Engineer: The target is aryl-sulfate sulfotransferase from an Acetobacteraceae bacterium, possibly just one domain of it: MPFSKKKGGNASHLQKRSLSISGHATSIALEKEFWDILESAAQRKKIALSKFISNIDSHQREGRPLTSTLRLKALEEAFLSANKHTSLGKYES

The starting nanobody, numbered sequentially along the chain, is: QVQLQESGGGLVQAGGSLRLSCAASGNTSSIFAMGWYRQAPGKEREFVAAIDYGGDAVYADSVKGRFTISRDNAKNTVYLQMNSLKPEDTAVYYCASDFGRYWGQGTQVTVSS

Analyst: All structures and changes in binding here are computed predictions, and none is confirmed by measurement.

Engineer: The first mutant is G100I. The binder's Gly100, in CDR3, grazes target Ala82. Would this help or hurt the predicted interaction?

Analyst: Hurt, badly. No reliable binding arrangement emerges, perhaps because a branched side chain doesn't fit or the loop needs glycine's flexibility. The starting design remains the template, the best so far.

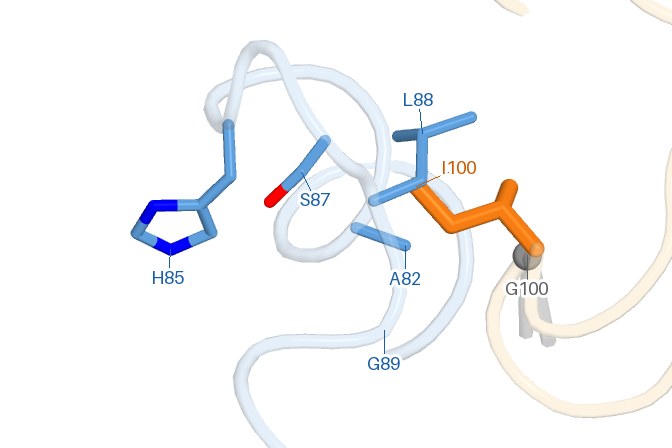
G100I overlaid on the template's pose near target Ala82, His85 and Leu88, with the old residue gray, the new one orange and target residues blue. Dashes in these pictures mark polar contacts in a single prediction; the description keeps to bonds found in a majority of the models.

Engineer: In CDR2, Tyr59 just brushes target Glu76. Would the binder be expected to bind better or worse after Y59H?

Analyst: Better, so Y59H enters the template. His59 has no consistent contact with the target, but the binder's framework Arg45 gains a hydrogen bond to the backbone of target Asn83. Any benefit is probably indirect.

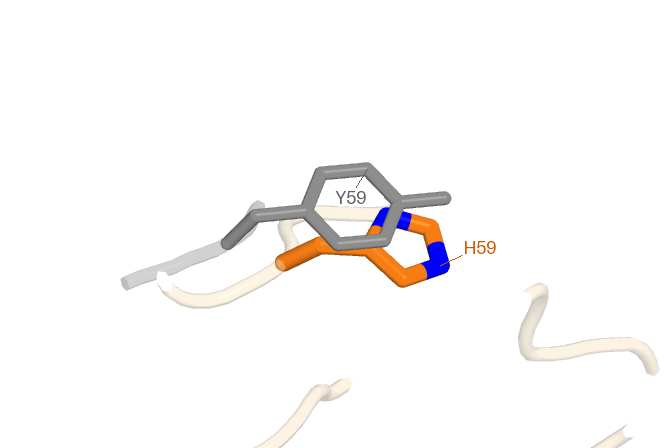
Y59H, with no target residue close enough to draw.

Engineer: Phe32 in CDR1 rests against target Glu31, Glu33 and Phe34, and Asp52 in CDR2 against target Phe34 and Leu75. Is predicted binding better with F32W and D52V?

Analyst: No, much worse, and the template stays. The complex has no dependable structure. The larger ring could crowd its site, or valine could suit the loop poorly, but I can't separate the two.

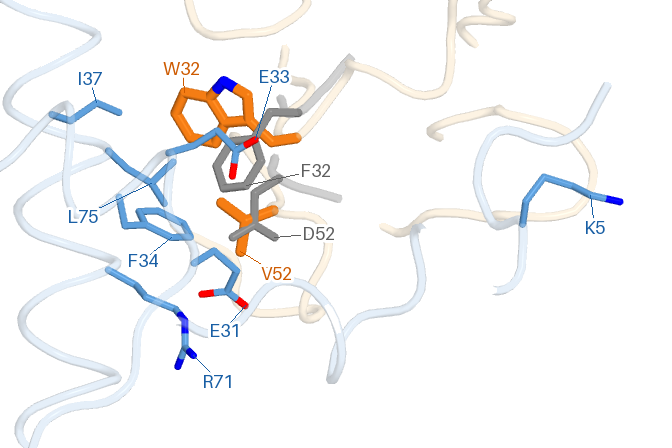
F32W and D52V with target Glu31, Glu33, Phe34 and Leu75.

Engineer: In CDR3, Asp98 makes no lasting contact, while Phe99 lies against target Ile37, Ala78 and Phe79. Do D98F and F99T hurt predicted binding?

Analyst: No, they help, and both join the template. Phe98 packs against target Glu33, Ile37 and Ala78, while Thr99 only skims Ile37 and Ala82. The aromatic ring effectively moves along one position, where it may cover this largely hydrophobic patch better than before. The gain belongs to the pair.

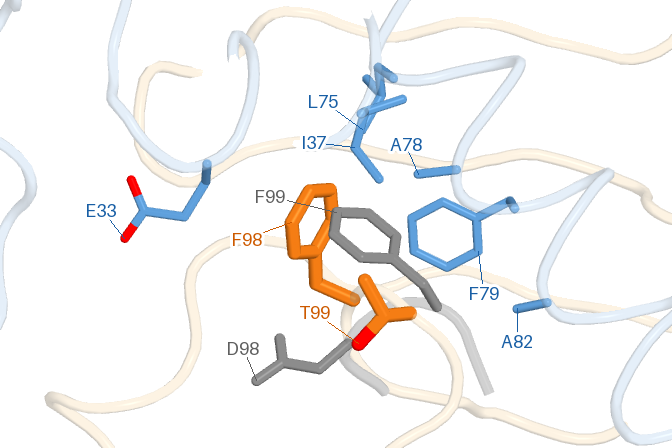
D98F and F99T with target Glu33, Ile37, Ala78, Phe79 and Ala82.

Engineer: Next come A33I and D52Y. Ala33 in CDR1 sits against target Phe79, and Asp52 against target Phe34 and Leu75. Would they help or hurt?

Analyst: They are predicted to hurt, so neither is kept. Ile33 reaches target Phe34, Leu75 and Phe79, and Tyr52 hydrogen-bonds to target Glu31 and Arg71. But the binder shifts, and its framework loses hydrogen bonds from Tyr37 to the target's Phe79 backbone and from the Arg45 backbone to target Asn83. The added bulk seems to buy local contacts at the framework's expense.

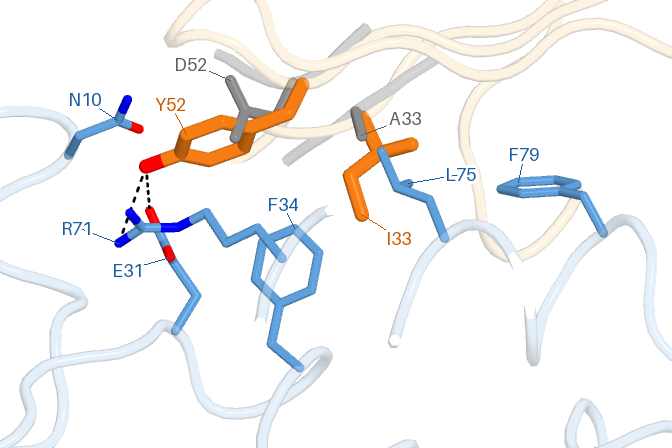
A33I and D52Y with target Glu31, Phe34, Arg71, Leu75 and Phe79.

Engineer: In CDR1, the template's Ile31 has no stable contact, and Phe32 lies on target Glu31, Glu33 and Phe34. Is binding better or worse after I31L and F32E?

Analyst: Far worse in the prediction, with no credible pose, so both are dropped. I suspect Glu32, which gives up aromatic packing and brings a negative charge toward two target glutamates, though it isn't tried alone.

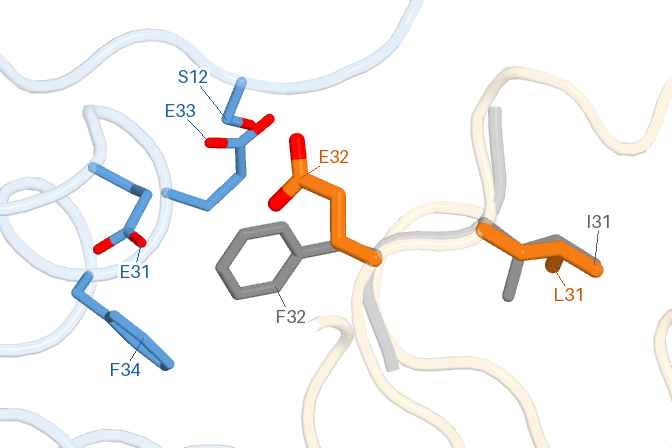
I31L and F32E overlaid on the template's pose near target Glu31, Glu33 and Phe34.

Engineer: Ala57 in CDR2 lightly touches target Leu72 and Leu75, and Gly100 grazes target Ala82. Does the binder bind better with A57V and G100A?

Analyst: No, predicted binding is about the same, and the template is unchanged. Val57 keeps the same light contacts, Ala100 also brushes target Thr86, and the binder's Tyr37 and Arg45 pick up target Leu88. Position 100 apparently has room for a methyl group, so isoleucine's problem may be its size.

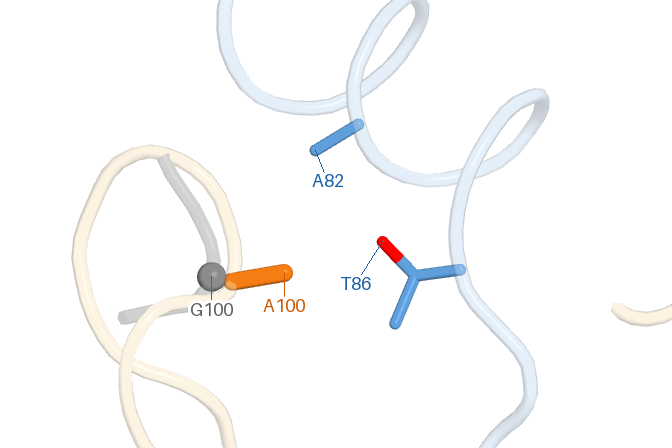
G100A with target Ala82 and Thr86.

Engineer: At the end of CDR3, Arg101 barely reaches target Glu92, and Tyr102 has no regular contact. Do R101S and Y102W hurt binding?

Analyst: Yes, the predicted loss is large, and neither is retained. Ser101 loses touch with the target, Trp102 skims target Leu88 and Lys90, and the binder's Phe98 adds target Phe79. These small changes hardly explain the drop. A lost charge attraction or an altered loop shape might contribute.

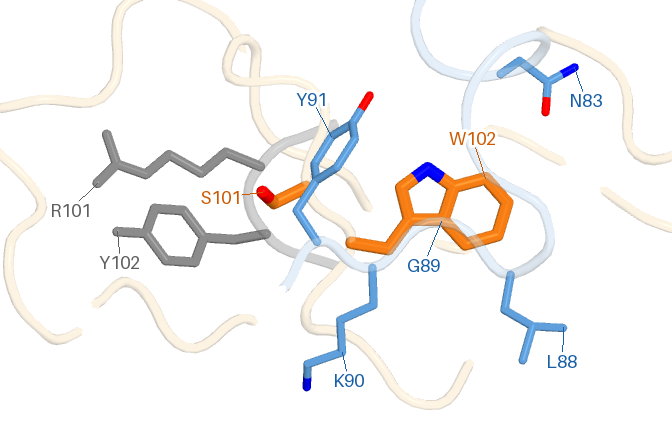
R101S and Y102W near target Leu88, Lys90 and Tyr91, with the old binder overlaid on the new pose.

Engineer: Would D52L with R101N help or hurt? Asp52 contacts target Phe34 and Leu75, and Arg101 is just within reach of target Glu92.

Analyst: Hurt, severely, in the prediction, so the template stands. No convincing complex forms. Leucine looks a natural match for those hydrophobic neighbours, but aspartate may be supporting the shape of CDR2. Losing Arg101 could equally be responsible.

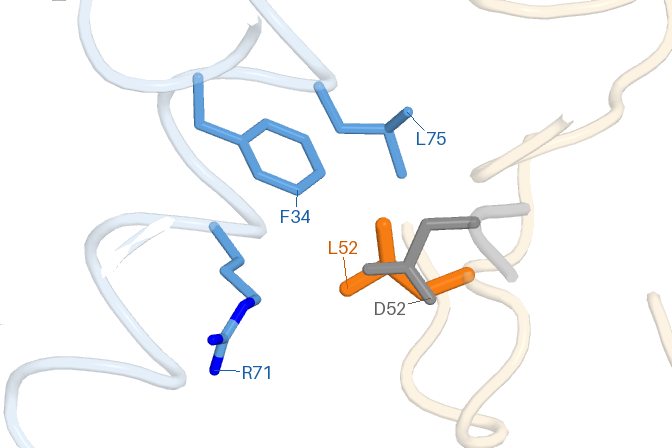
D52L with target Phe34, Arg71 and Leu75.

Engineer: Now F32W comes with Y102H. Phe32 covers target Glu31, Glu33 and Phe34, while Tyr102 has no firm contact. Better or worse?

Analyst: Much worse, as modelled, and both are discarded. His102 stays uninvolved. Trp32 leaves target Glu31 and spreads over Glu33, Phe34, Ile37 and Ala78, much of which the binder's Phe98 already covers. Phe98 trades target Glu33 for Phe79, and Asp52 loses target Phe34. The rings may compete for space, although Y102H could matter too.

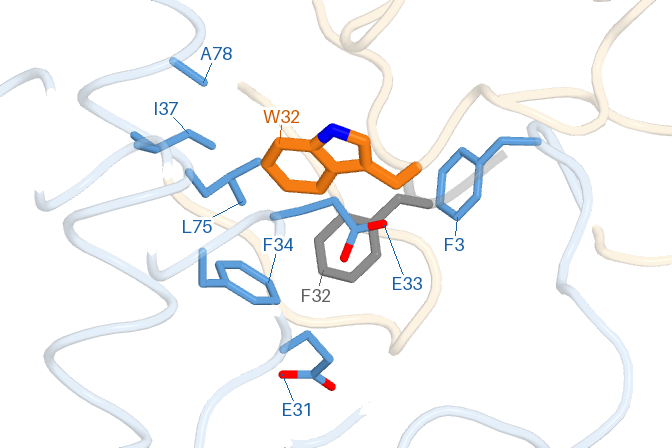
F32W with target Glu31, Glu33, Phe34, Ile37 and Ala78.

Engineer: Ile51 in CDR2 has a faint contact with target Leu75, as Gly100 does with target Ala82. Is binding better with I51V and G100R?

Analyst: No, it is predicted to be far worse, and the template holds. Val51 still brushes Leu75. Arg100 presses against target Asn83, the pose moves, and the binder's Tyr37 loses its packing there while Arg45 loses backbone-mediated hydrogen bonds. The long side chain plausibly displaces the framework from Asn83.

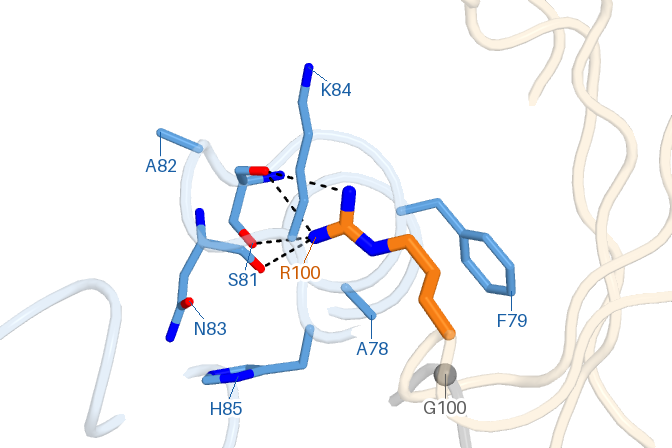
G100R with target Phe79, Ala82, Asn83 and Lys84.

Engineer: What about G100R with S29L? Ser29 in CDR1 has no persistent contact in the template, and Gly100 has only its light one with target Ala82. Does this pair hurt?

Analyst: Yes, predicted binding falls sharply, so it isn't kept. The binder adopts a different pose, with neither new residue reliably touching the target. That fits limited room at position 100, though S29L's share is unknown.

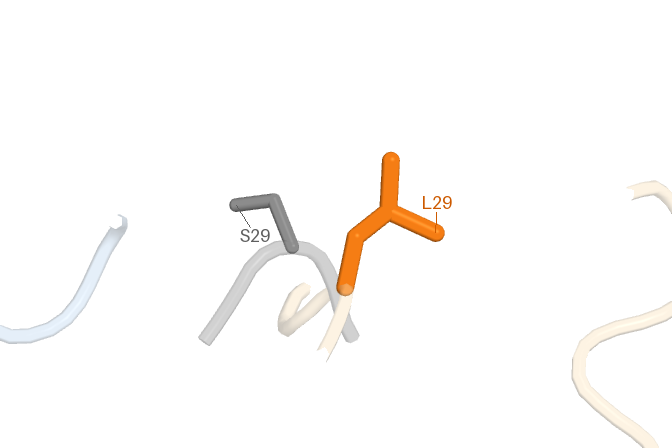
S29L, with the old binder overlaid on the new pose and no target residue close enough to draw.

Engineer: Ile31 has no stable contact, and Asp56 in CDR2 leans on target Leu72. Would I31L and D56G help or hurt?

Analyst: Help, according to the prediction, and both go into the template. Leu31 grazes target Phe3, and Gly56 grazes target Leu72 and Leu75. Such light contacts explain little. Removing a charge beside a leucine may help, or glycine may ease the CDR2 turn. Since Leu31 is tolerated here, F32E looks the likelier cause of that earlier pair's loss.

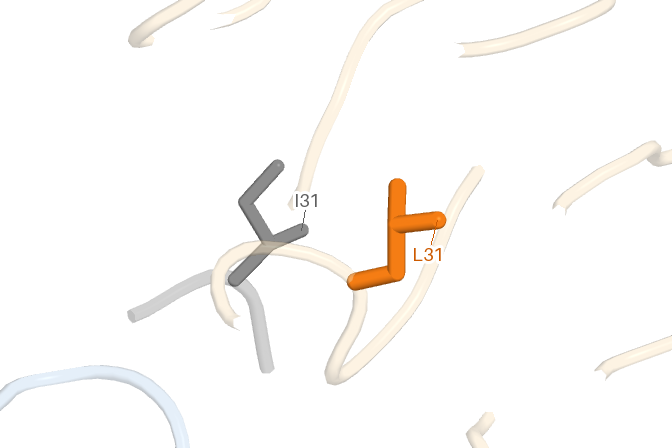
I31L, with no target residue close enough to draw.

Engineer: In CDR3, Ala96 just touches target Phe79, and Gly100 target Ala82. Would binding be better or worse after A96V and G100D?

Analyst: Far worse, by prediction, with no trustworthy pose, and the template is unchanged. Aspartate is another residue larger than alanine at position 100, and valine might also crowd Phe79. Either could be enough.

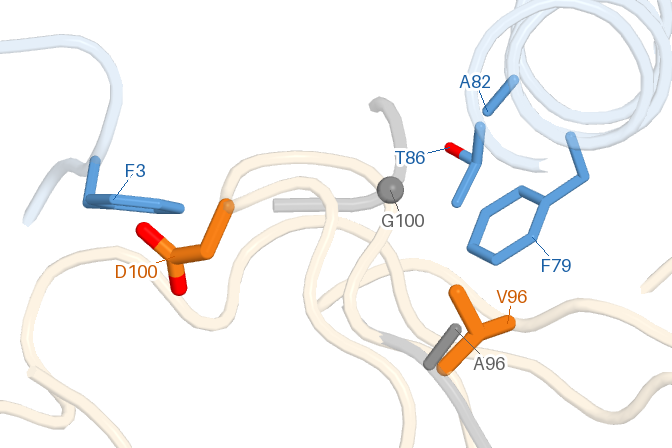
A96V and G100D overlaid on the template's pose near target Phe79, Ala82 and Thr86.

Engineer: Gly35, at the end of CDR1, lightly meets target Phe79. Does the binder bind better with G35A alone?

Analyst: No, it is expected to bind much worse, so glycine stays. Ala35 makes no consistent contact, and the binder shifts. Its Phe98 gains target Phe34, Leu75 and Phe79, but Ala33 loses its packing on Phe79, and Tyr37 loses both its hydrogen bond to that residue's backbone and its contact with target Asn83. Glycine probably leaves a hollow for the Phe79 ring that even a methyl group spoils.

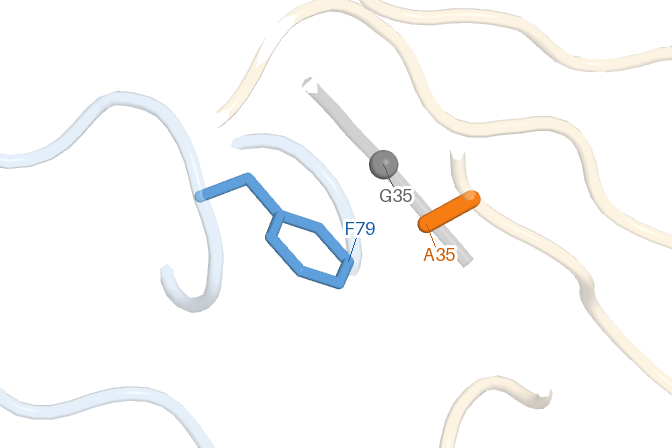
G35A with target Phe79.

Engineer: In CDR2, Ala50 nestles against target Leu75 and Phe79. Tyr53 lies along target Lys6 and Glu31, hydrogen-bonding to the latter. Do A50L and Y53R hurt?

Analyst: Yes, heavily in the prediction, and neither is carried forward. No dependable pose is found. Arginine might seem suited to Glu31, but it sacrifices the ring and could bring a positive charge near Lys6. Leucine may also overfill the space beside Phe79.

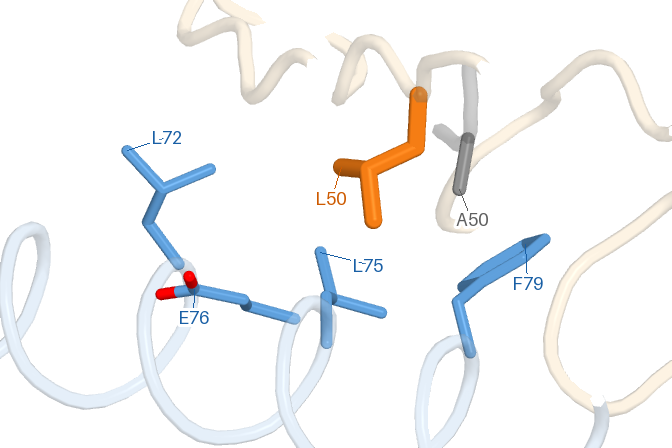
A50L with target Leu72, Leu75, Glu76 and Phe79.

Engineer: Ala33 packs against target Phe79. Would A33S by itself help or hurt?

Analyst: Hurt, with a large predicted loss, so alanine stays. Ser33 only skims target Leu75 and Phe79. The binder's Phe98 gains Phe79, while Tyr53 moves toward target Lys5 and loses Glu31, hydrogen bond included. A hydroxyl is probably unwelcome in this nonpolar spot. Together with the isoleucine mutant, this suggests a need for something both small and nonpolar.

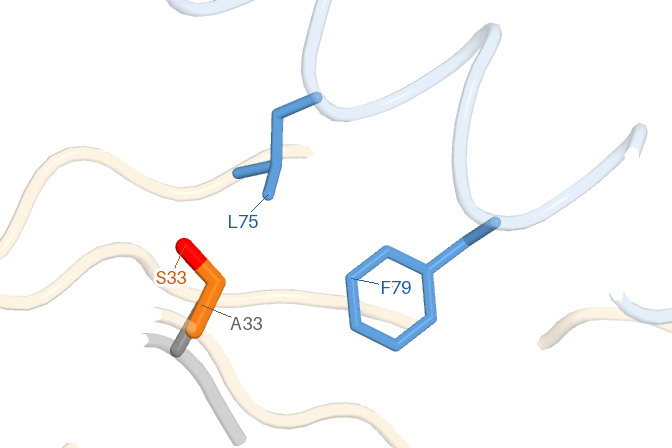
A33S with target Leu75 and Phe79.

Engineer: Ile51 brushes target Leu75, and Asp52 rests on target Phe34 and Leu75. Better or worse after I51N and D52L?

Analyst: Much worse, as computed, and both are left out. Asn51 still brushes Leu75. Leu52 contacts target Phe34, Arg71, Leu72 and Leu75, and the binder's Phe98 gains Phe34 and Leu75. Yet Ala33 loses target Phe79, and Arg45 loses hydrogen bonds to target Asn83. Extra packing again seems to come at the expense of the central contacts. Position 51 usually faces a nanobody's core, so asparagine could also unsettle the loop.

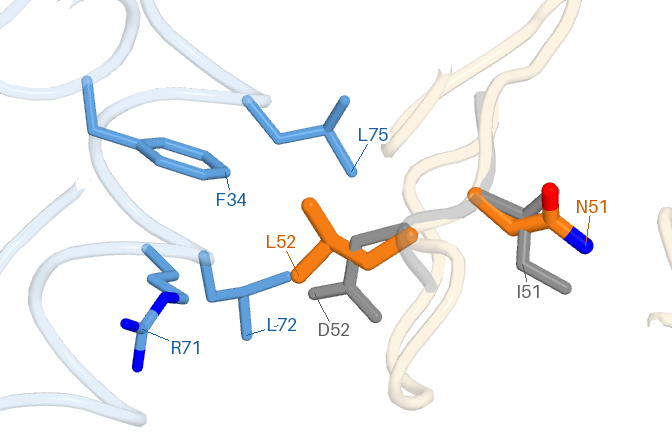
I51N and D52L near target Phe34, Arg71, Leu72 and Leu75, with the old binder overlaid on the new pose.

Engineer: Gly56 grazes target Leu72 and Leu75, and Phe98 covers target Glu33, Ile37 and Ala78. Is binding better with G56D and F98N?

Analyst: No, the prediction is far worse, and the template stays. Asp56 contacts target Arg71 and Leu72, while Asn98 leaves its patch for target Phe79. The binder's Phe32 loses target Glu31, and Tyr53 gains target Phe3. Earlier templates managed with Asp56, so the likelier cause is having no aromatic ring at either 98 or 99, though the pair doesn't isolate that.

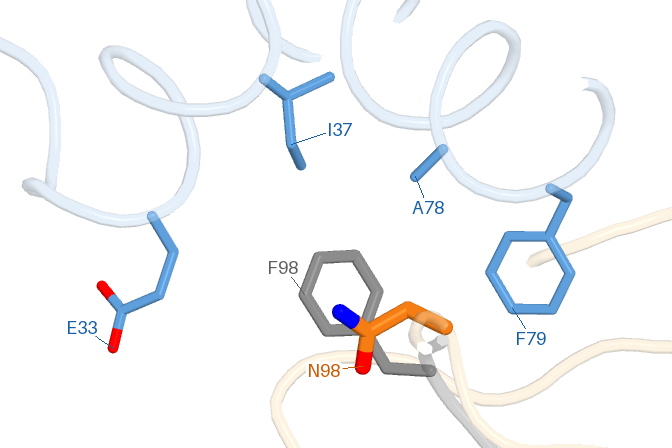
F98N with target Glu33, Ile37, Ala78 and Phe79.

Engineer: Which design is best overall?

Analyst: The template carrying I31L, D56G, Y59H, D98F and F99T. It has a confidently modelled interface and is predicted to bind far better than the start: QVQLQESGGGLVQAGGSLRLSCAASGNTSSLFAMGWYRQAPGKEREFVAAIDYGGGAVHADSVKGRFTISRDNAKNTVYLQMNSLKPEDTAVYYCASFTGRYWGQGTQVTVSS

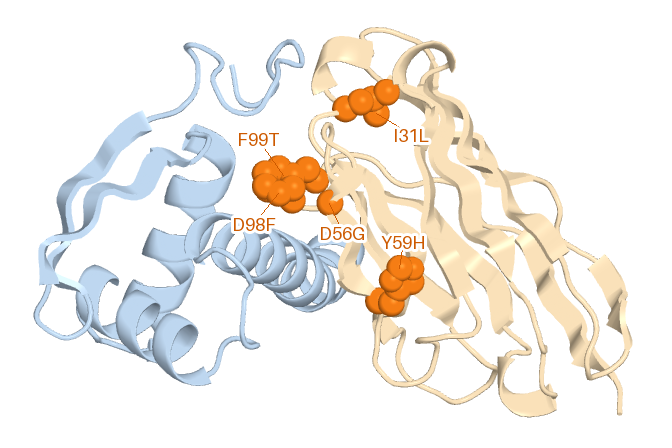
The final complex, with the target pale blue, the binder pale orange and side chains that differ from the start as orange spheres.

Engineer: What does this target want from a binder?

Analyst: The predictions favor a close fit around target Phe79, with small binder residues at Ala33, Gly35 and Ala50 and framework rings at Tyr37 and Phe47. They also favor keeping the hydrogen bonds from Tyr37 to the target's Phe79 backbone and from Arg45 to target Asn83.

Around that centre, the favored binder has Phe32 on target Glu31, Glu33 and Phe34, Phe98 on target Ile37 and Ala78, and Tyr53 hydrogen-bonded to target Glu31. Val58 supplies nonpolar packing against target Leu72 and Leu75, and framework Trp103 rests on target Thr86. Glycine at 56 and histidine at 59 are favored for less obvious reasons. Asp52, Arg101 and Tyr102 are best kept, although they were only ever changed in pairs.

The predictions argue against anything larger than alanine at 100, even a methyl group at 35, serine or bulk at 33, tryptophan or an acid at 32, and leaving both 98 and 99 without a ring. Above all, they disfavor new contacts that come at the cost of the fit around target Phe79 and Asn83.